Editing an antibody Fv against a Xanthomonas LprI family protein

The target, a lysozyme inhibitor of the LprI family or possibly one domain of it: MDLATTAQSNACWTKEVAQSQAHLNDYLQAARTRALTDFGLSADAFDAAQAAWRTYSERQCGNVRVLWGTASVALAKAASCRVDLNDQRSHDLWKSYLTYADRTPSIMPEPALRSGK

The starting Fv: VH: EVQLQESGPSLVKPSQTLSLTCSVTGDSITSGLWSWIRKFPGNKLEYMGYINTDGDTEYHPSLKSRISITRDTSKNQYYLQLNSVTTEDTATYYCARGPGEYWGQGTSVTVSS VL: DIVLTQSPATLSVTPGDSVSLSCRASQSVMPFLHWYQQKSHESPRLLIKYASTRMSGIPSRFSGSGSGTDFTLSINSVETEDFGMYFCQQTFQFPFTFGGGTKLEIK

Predicted structure:
Amino acid sequence: MDLATTAQSNACWTKEVAQSQAHLNDYLQAARTRALTDFGLSADAFDAAQAAWRTYSERQCGNVRVLWGTASVALAKAASCRVDLNDQRSHDLWKSYLTYADRTPSIMPEPALRSGK
Amino acid sequence: EVQLQESGPSLVKPSQTLSLTCSVTGDSITSGLWSWIRKFPGNKLEYMGYINTDGDTEYHPSLKSRISITRDTSKNQYYLQLNSVTTEDTATYYCARGPGEYWGQGTSVTVSS
Amino acid sequence: DIVLTQSPATLSVTPGDSVSLSCRASQSVMPFLHWYQQKSHESPRLLIKYASTRMSGIPSRFSGSGSGTDFTLSINSVETEDFGMYFCQQTFQFPFTFGGGTKLEIK
Repeated sequence: MDLATTAQSNACWTKEVAQSQAHLNDYLQAARTRALTDFGLSADAFDAAQAAWRTYSERQCGNVRVLWGTASVALAKAASCRVDLNDQRSHDLWKSYLTYADRTPSIMPEPALRSGK
Repeated sequence: EVQLQESGPSLVKPSQTLSLTCSVTGDSITSGLWSWIRKFPGNKLEYMGYINTDGDTEYHPSLKSRISITRDTSKNQYYLQLNSVTTEDTATYYCARGPGEYWGQGTSVTVSS
Repeated sequence: DIVLTQSPATLSVTPGDSVSLSCRASQSVMPFLHWYQQKSHESPRLLIKYASTRMSGIPSRFSGSGSGTDFTLSINSVETEDFGMYFCQQTFQFPFTFGGGTKLEIK
């Protein structure tokens, strides 16, 4: 089977990044809502933590891009970094805000981590 | 175990200020979200607003110009102040933990000349 | 503001009947939809939180389902103590809003 072209690979990764971002946005909105309504956390405190994570994630994946800068796969590696961090953040938000201490089913499904496929 | 109890006047004249107190036992108001909710004649419920752990407030947009929610953590009480009332503010007023996990008994307030 | 439309406005049933109460939101609120019961001369009581999580002490005959904009409270085999008003509430977006209620009454 002929391999995907660079344009086809980039289009696939663009879609994967967009899907992981949309998934994160869903968990972010749910986590924020519960943090405010059930725990009384201030919006500023929640938003500041998310902003710090965003800055970290942009820097980390920017560094990954630089590490692969001359390779034809550099964009794919940066995109994979973006997806992995988005998925990790979705899971962290779920664990911190969208679960119960007892056996009560979580408020939203546990988000998959890509490393476990 | 959390109990909330409303207190205040049952009759208020138009243009005056409605002031209500919620006394809380079984939990500290320094943690969580503490609400005022009212039920109009005809069974319509309105979420008026809250005060949170940090003392920050959110108010229903239609009330924002005339509502104030405050607290006294040393008394474990929080308060509703509603200015410039009209007969349309006649309702049963409830204090509640969170969006409605626990409710007070409610206090009936009539706005009438 | 997110509008919650409850239907029917009134349900007349005989004890033992099973019923479903509908709540429709003007936009997606999943999973931040909650159900309350209010009996005559009582304060509201939270039955179901997050569309389907039954609160402690609520009988298993009560269940909630749905997501997005369409939500259902089901009561399997209505008992005499179940008659009263039922309200849905969304906490997806401030201001939090309630539905207009469904009155469950004896036939």

The site runs along a target helix from Q29 to F39, continues into the G40–S42 loop, and includes a separate stretch around I107. Binder residues carry H: for heavy chain or L: for light, numbered sequentially along each; target residues have no prefix. Every complex here is modeled and every outcome predicted, not measured. Each trial edits the working design, which begins as the starting Fv.

Trial 1. Problem: What do H:G98N, L:S52N and L:F96Y do together? Solution: Predicted affinity holds about level, and the working design stays. H:N98 only grazes T37 and D38, L:N52 has no steady contact, and L:Y96 rests on T37 as phenylalanine did. The L:K49 salt bridge to D38 disappears, but so does H:E101's like-charge approach to it, so these changes may cancel.

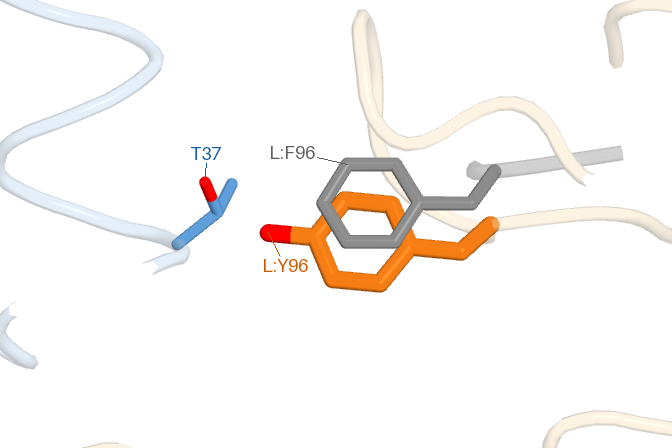
L:F96Y beside T37, with the old side chain gray, the new one orange and target residues blue. In every panel, a dashed line is a polar contact in that particular model; the text follows the consensus of the predictions, so the two can differ.

Trial 2. Problem: What if L:F96Y comes with L:F32D in CDR-L1? Solution: The pair is expected to hurt badly and is dropped. No reliable binding arrangement emerges. Since L:F96Y was tolerated before, suspicion falls on L:F32D, which trades a ring lying against A30 and T33 for a small carboxylate that is costly to bury.

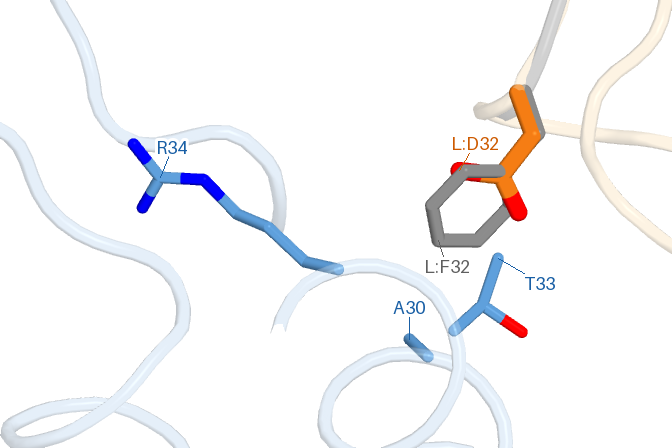
L:F32D overlaid on the earlier pose, near A30, T33 and R34.

Trial 3. Problem: How do two arginines, H:G98R and L:F32R, fare? Solution: Predicted affinity falls sharply, and neither is kept. The model cannot place the Fv confidently. L:R32 would replace the ring on the helix with a positive charge near R34, while H:R98 adds bulk where glycine just brushed T37. Either could be responsible.

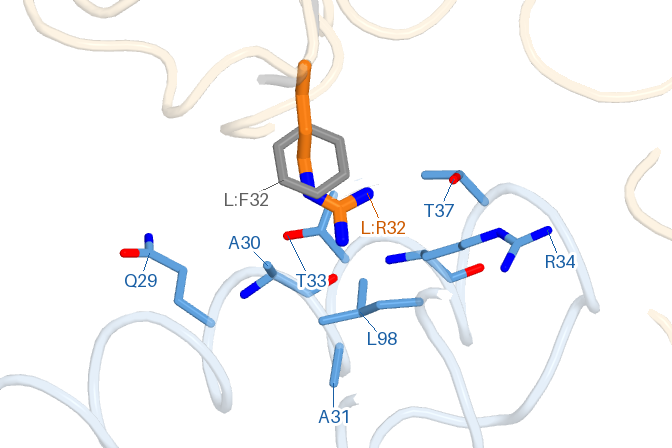
L:F32R overlaid on the earlier pose, near A30, T33, R34 and T37.

Trial 4. Problem: What follows from H:P99E in CDR-H3 and L:Y50S in CDR-L2? Solution: This is expected to be a much weaker binder and is discarded. Its placement is uncertain. Serine probably cannot match L:Y50, which lies against R34 and I107 and hydrogen-bonds to D38. Glutamate replaces proline's contact on T37 with a charge near acidic D38.

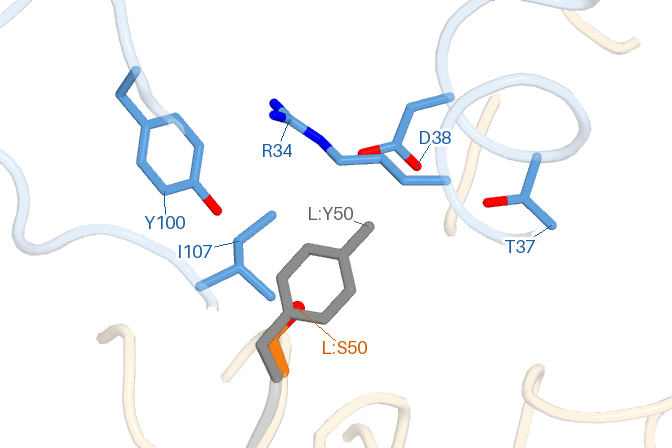
L:Y50S overlaid on the earlier pose, near R34, D38 and I107.

Trial 5. Problem: How does the Fv take H:N52W and H:E101N? Solution: The edits are expected to hurt greatly, so both go. No dependable pose remains. Removing H:E101's charge beside D38 looks harmless, which suggests that tryptophan is too large for the place where H:N52 meets G40.

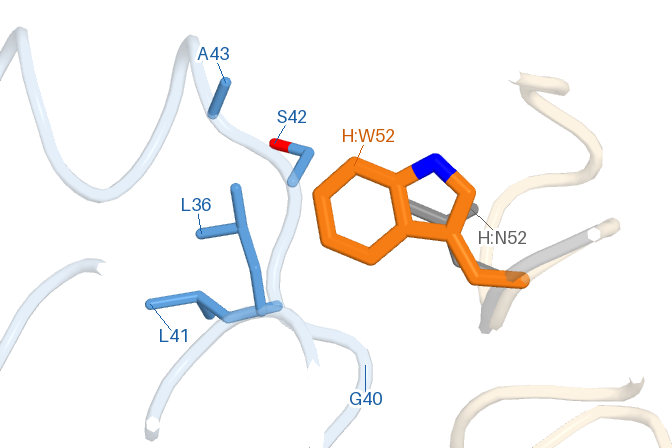
H:N52W overlaid on the earlier pose, near L36, G40 and S42.

Trial 6. Problem: What comes of H:D56Y, L:Y50R and L:T91Y? Solution: Predicted affinity falls, and the set is dropped. Arginine could pair with D38, but it gives up the ring and approaches positive R34. The tyrosines enlarge residues that only skim S42 (H:D56) or T33 and T37 (L:T91). With the pose unresolved, the cause stays open.

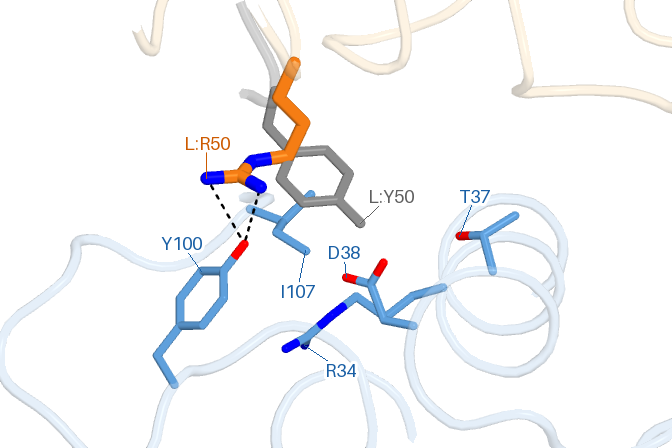
L:Y50R near R34, D38, Y100 and I107.

Trial 7. Problem: What about tyrosines in CDR-H2 and CDR-L3, H:T53Y and L:F92Y? Solution: The variant is expected to be a weaker binder and is set aside. Its pose is unreliable. L:F92Y merely adds a hydroxyl to the ring on Q29; H:T53Y puts a large ring where threonine hydrogen-bonds to the G40 backbone, making it the likelier cause.

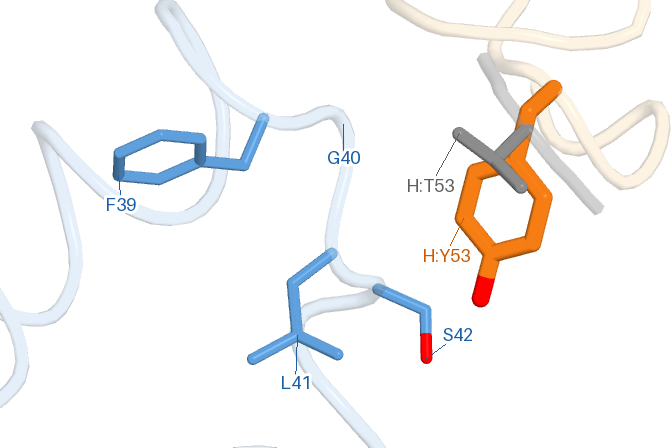
H:T53Y beside F39, G40, L41 and S42.

Trial 8. Problem: Where do H:T53N, L:Y50L and L:T91N lead? Solution: Predicted affinity falls steeply, leaving the working design unchanged. The complex has no trustworthy geometry. Leucine cannot make L:Y50's hydrogen bond to D38, and the asparagines reshape threonines beside G40 and the helix. The effects cannot be separated.

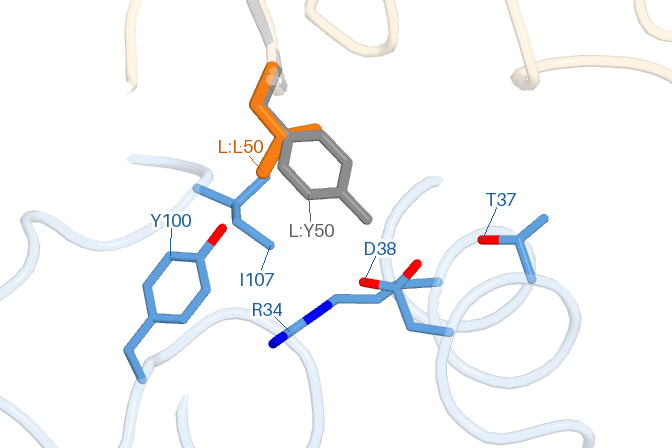
L:Y50L overlaid on the earlier pose, near R34, D38 and I107.

Trial 9. Problem: What happens with L:Y50H and L:F96Y? Solution: The pair is expected to help, and both enter the working design. Histidine gives up R34 but keeps the D38 hydrogen bond and I107 contact, and it now touches and hydrogen-bonds to Y100. A compact ring with two polar nitrogens seems suited to bridging these partners. L:Y96 stays on T37, L:M30 gains D26, A30 and M108, and both charge interactions with D38 vanish. Histidine is the likelier contributor, though it is not tested alone.

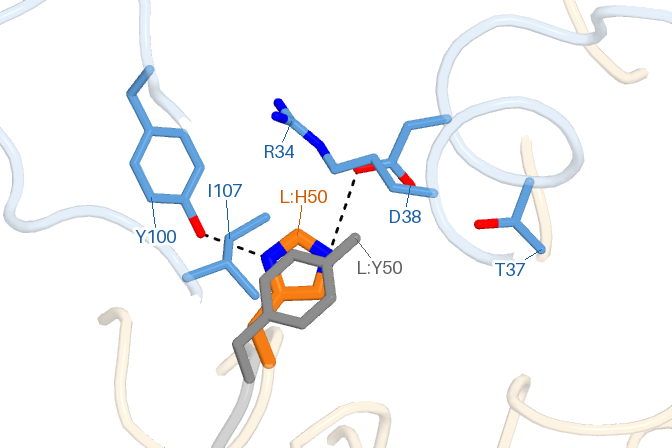
L:Y50H among R34, D38, Y100 and I107.

Trial 10. Problem: What is the effect of H:G32Y, H:T53Y and H:P99G? Solution: This is expected to be a far weaker binder and is not kept. No clear pose emerges. Two large rings replace small residues beside F39 and G40, possibly crowding H:T53's hydrogen bonds to the target backbone, while glycine removes proline's rigidity and its ring on T37.

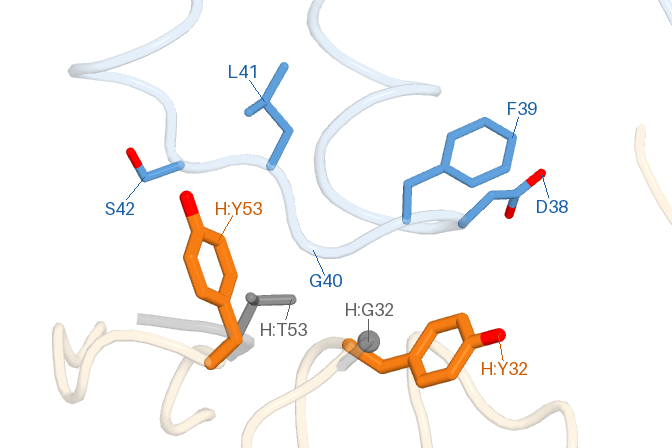
H:T53Y and H:G32Y near F39, G40 and S42.

Trial 11. Problem: How do two valines, H:T53V and L:P31V, fare? Solution: Predicted affinity rises, and both join the working design. H:V53 keeps the backbone-to-backbone hydrogen bond with G40 and trades threonine's other hydrogen bond for packing there. Its similar branched shape suggests that fit matters more than the hydroxyl. L:V31 loosens its touch on I107, L:F32 leaves I107, and L:M30 leaves D26, so the contacts explain the gain only partly.

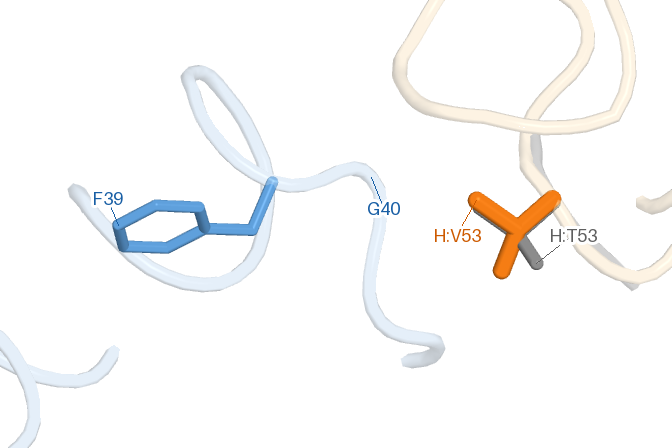
H:T53V beside F39 and G40.

Trial 12. Problem: What do H:D56E and L:F92S bring? Solution: Predicted affinity is essentially unchanged, so the working design stands. H:D56 only grazed S42, and the longer glutamate approaches like-charged D44. Serine gives up the ring's contact with Q29 and just brushes T33. L:T53 gains a hydrogen bond to Y100 while L:M30 loses M108, perhaps leaving things balanced.

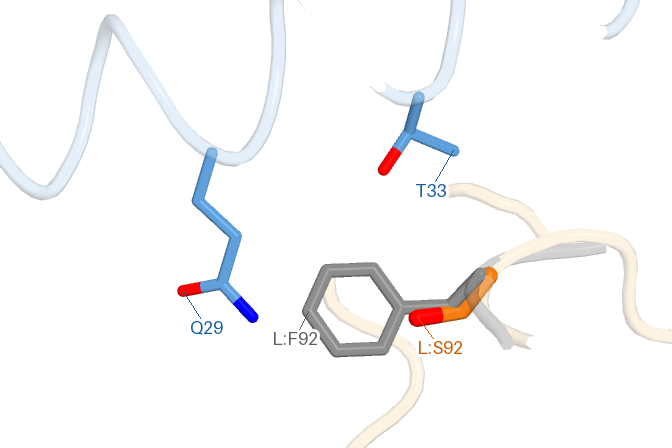
L:F92S near Q29 and T33.

Trial 13. Problem: What if L:F92S comes with H:G98N and L:M30L? Solution: The set is expected neither to help nor to hurt, and is left out. Leucine keeps A30 and exchanges M108 for Q29, which L:S92 vacates. H:N98 again makes only glancing contact, H:P99 shifts from T37 to D38, L:T91 settles on T37, and L:T53 bonds to Y100. The ring at L:92 appears dispensable.

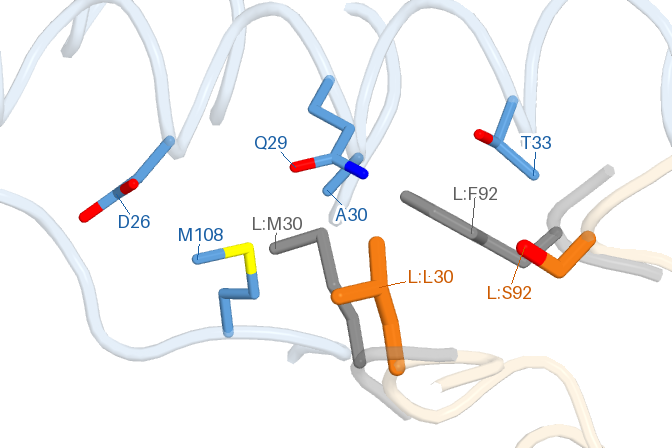
L:M30L and L:F92S near Q29, A30, T33 and M108.

Trial 14. Problem: What results from H:V53T with L:F32N? Solution: They are expected to hurt severely and are discarded. The Fv has no settled placement. Threonine beside G40 served in earlier working designs, so the likelier cause is losing the L:F32 ring across A30, T33 and R34, a surface that small, polar asparagine would cover poorly.

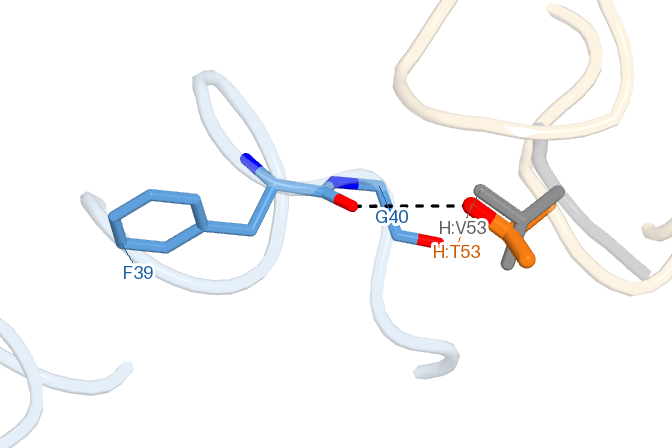
H:V53T beside F39 and G40.

Trial 15. Problem: How do H:N52S and L:Y96H turn out? Solution: Predicted affinity falls a long way, and neither is kept. Serine scarcely reaches G40, where asparagine sat snugly. Histidine still meets T37, but with a smaller, more polar ring, and H:P99 loses T37. Thinner packing at both spots is plausible, though these modest changes do not fully explain so large a drop.

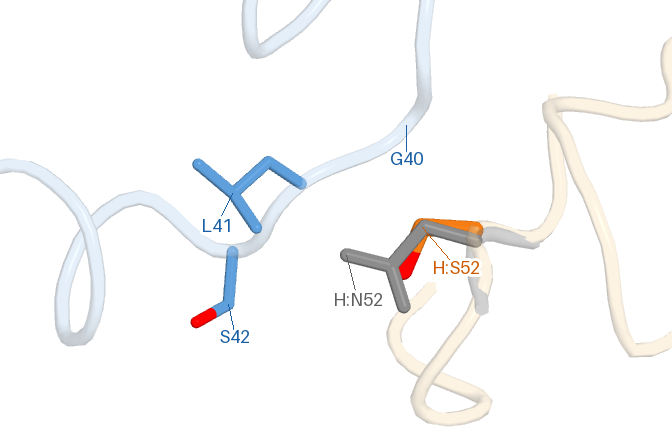
H:N52S near G40, L41 and S42.

Trial 16. Problem: What about H:G32F, H:N52Y and the framework edit L:K49Y? Solution: The variant is expected to be a much weaker binder and is dropped. Its pose is indeterminate. Rings again replace smaller residues beside F39 and G40, suggesting crowding, though replacing L:K49, which now lies against Y100, may also contribute.

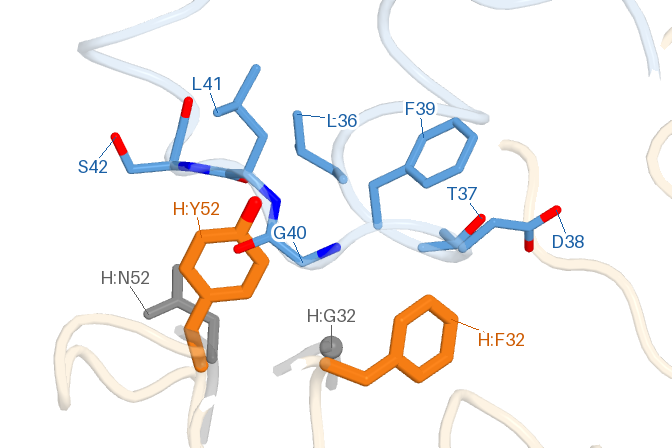
H:N52Y and H:G32F overlaid on the earlier pose, near F39, G40 and S42.

Trial 17. Problem: What do H:L33S and H:P99L do? Solution: Predicted affinity falls heavily, and the working design stays. No convincing complex forms. Serine removes the nonpolar bulk that H:L33 sets against G40, and leucine, although hydrophobic, may not reproduce proline's loop shape over T37.

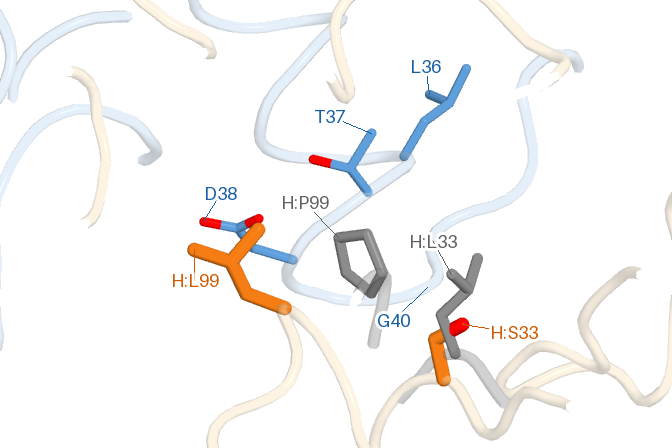
H:L33S and H:P99L near L36, T37, D38 and G40.

Trial 18. Problem: What if H:D54P accompanies H:D56E and L:F92S? Solution: This is expected to be a stronger binder and becomes the working design. Only H:D54P separates it from trial 12, so proline earns the credit in this setting. It merely skims G40 and S42, much as aspartate skimmed S42, but H:E56 now hydrogen-bonds to S42 instead of approaching D44. Proline may aim the glutamate by stiffening CDR-H2, and it also removes a negative charge. L:S92 again trades Q29 for a light touch on T33, and L:M30 loses M108.

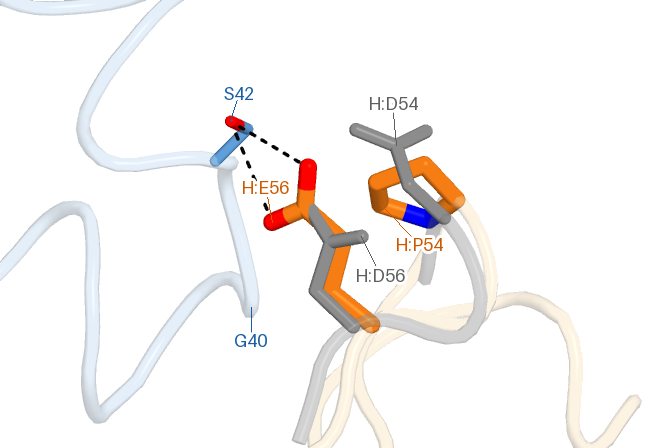
H:D56E and H:D54P beside G40 and S42.

The best design overall carries H:T53V, H:D54P, H:D56E, L:P31V, L:Y50H, L:F92S and L:F96Y. It is expected to be a far stronger binder than the start, with moderate confidence in its modeled interface.

Its sequence: VH: EVQLQESGPSLVKPSQTLSLTCSVTGDSITSGLWSWIRKFPGNKLEYMGYINVPGETEYHPSLKSRISITRDTSKNQYYLQLNSVTTEDTATYYCARGPGEYWGQGTSVTVSS VL: DIVLTQSPATLSVTPGDSVSLSCRASQSVMVFLHWYQQKSHESPRLLIKHASTRMSGIPSRFSGSGSGTDFTLSINSVETEDFGMYFCQQTSQFPYTFGGGTKLEIK

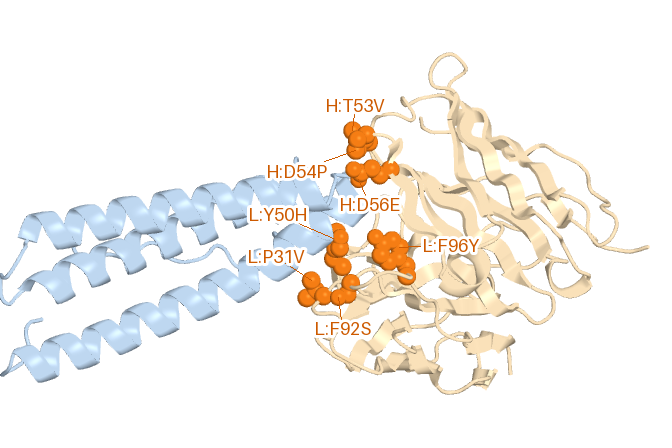
The final complex, with the target pale blue, the binder pale orange and side chains changed from the start as orange spheres.

Along the target helix, the predictions favor ring-shaped side chains: L:F32 across A30, T33 and R34, and H:P99 and L:Y96 on T37. For D38 and Y100 they favor histidine at L:50, hydrogen-bonding to both, with L:K49 and L:T53 also against Y100. Around G40 they favor a close fit from moderate-sized H:L33, H:N52 and H:V53, including a backbone hydrogen bond, with H:P54 alongside and H:E56 reaching S42.

They disfavor charged or small polar residues at L:32, serine, leucine or arginine at L:50, replacing H:P99, large rings at H:32, H:52 or H:53, and shrinking H:L33 or H:N52. Because these edits all come in combinations, each warning is an inference rather than a verdict on one residue.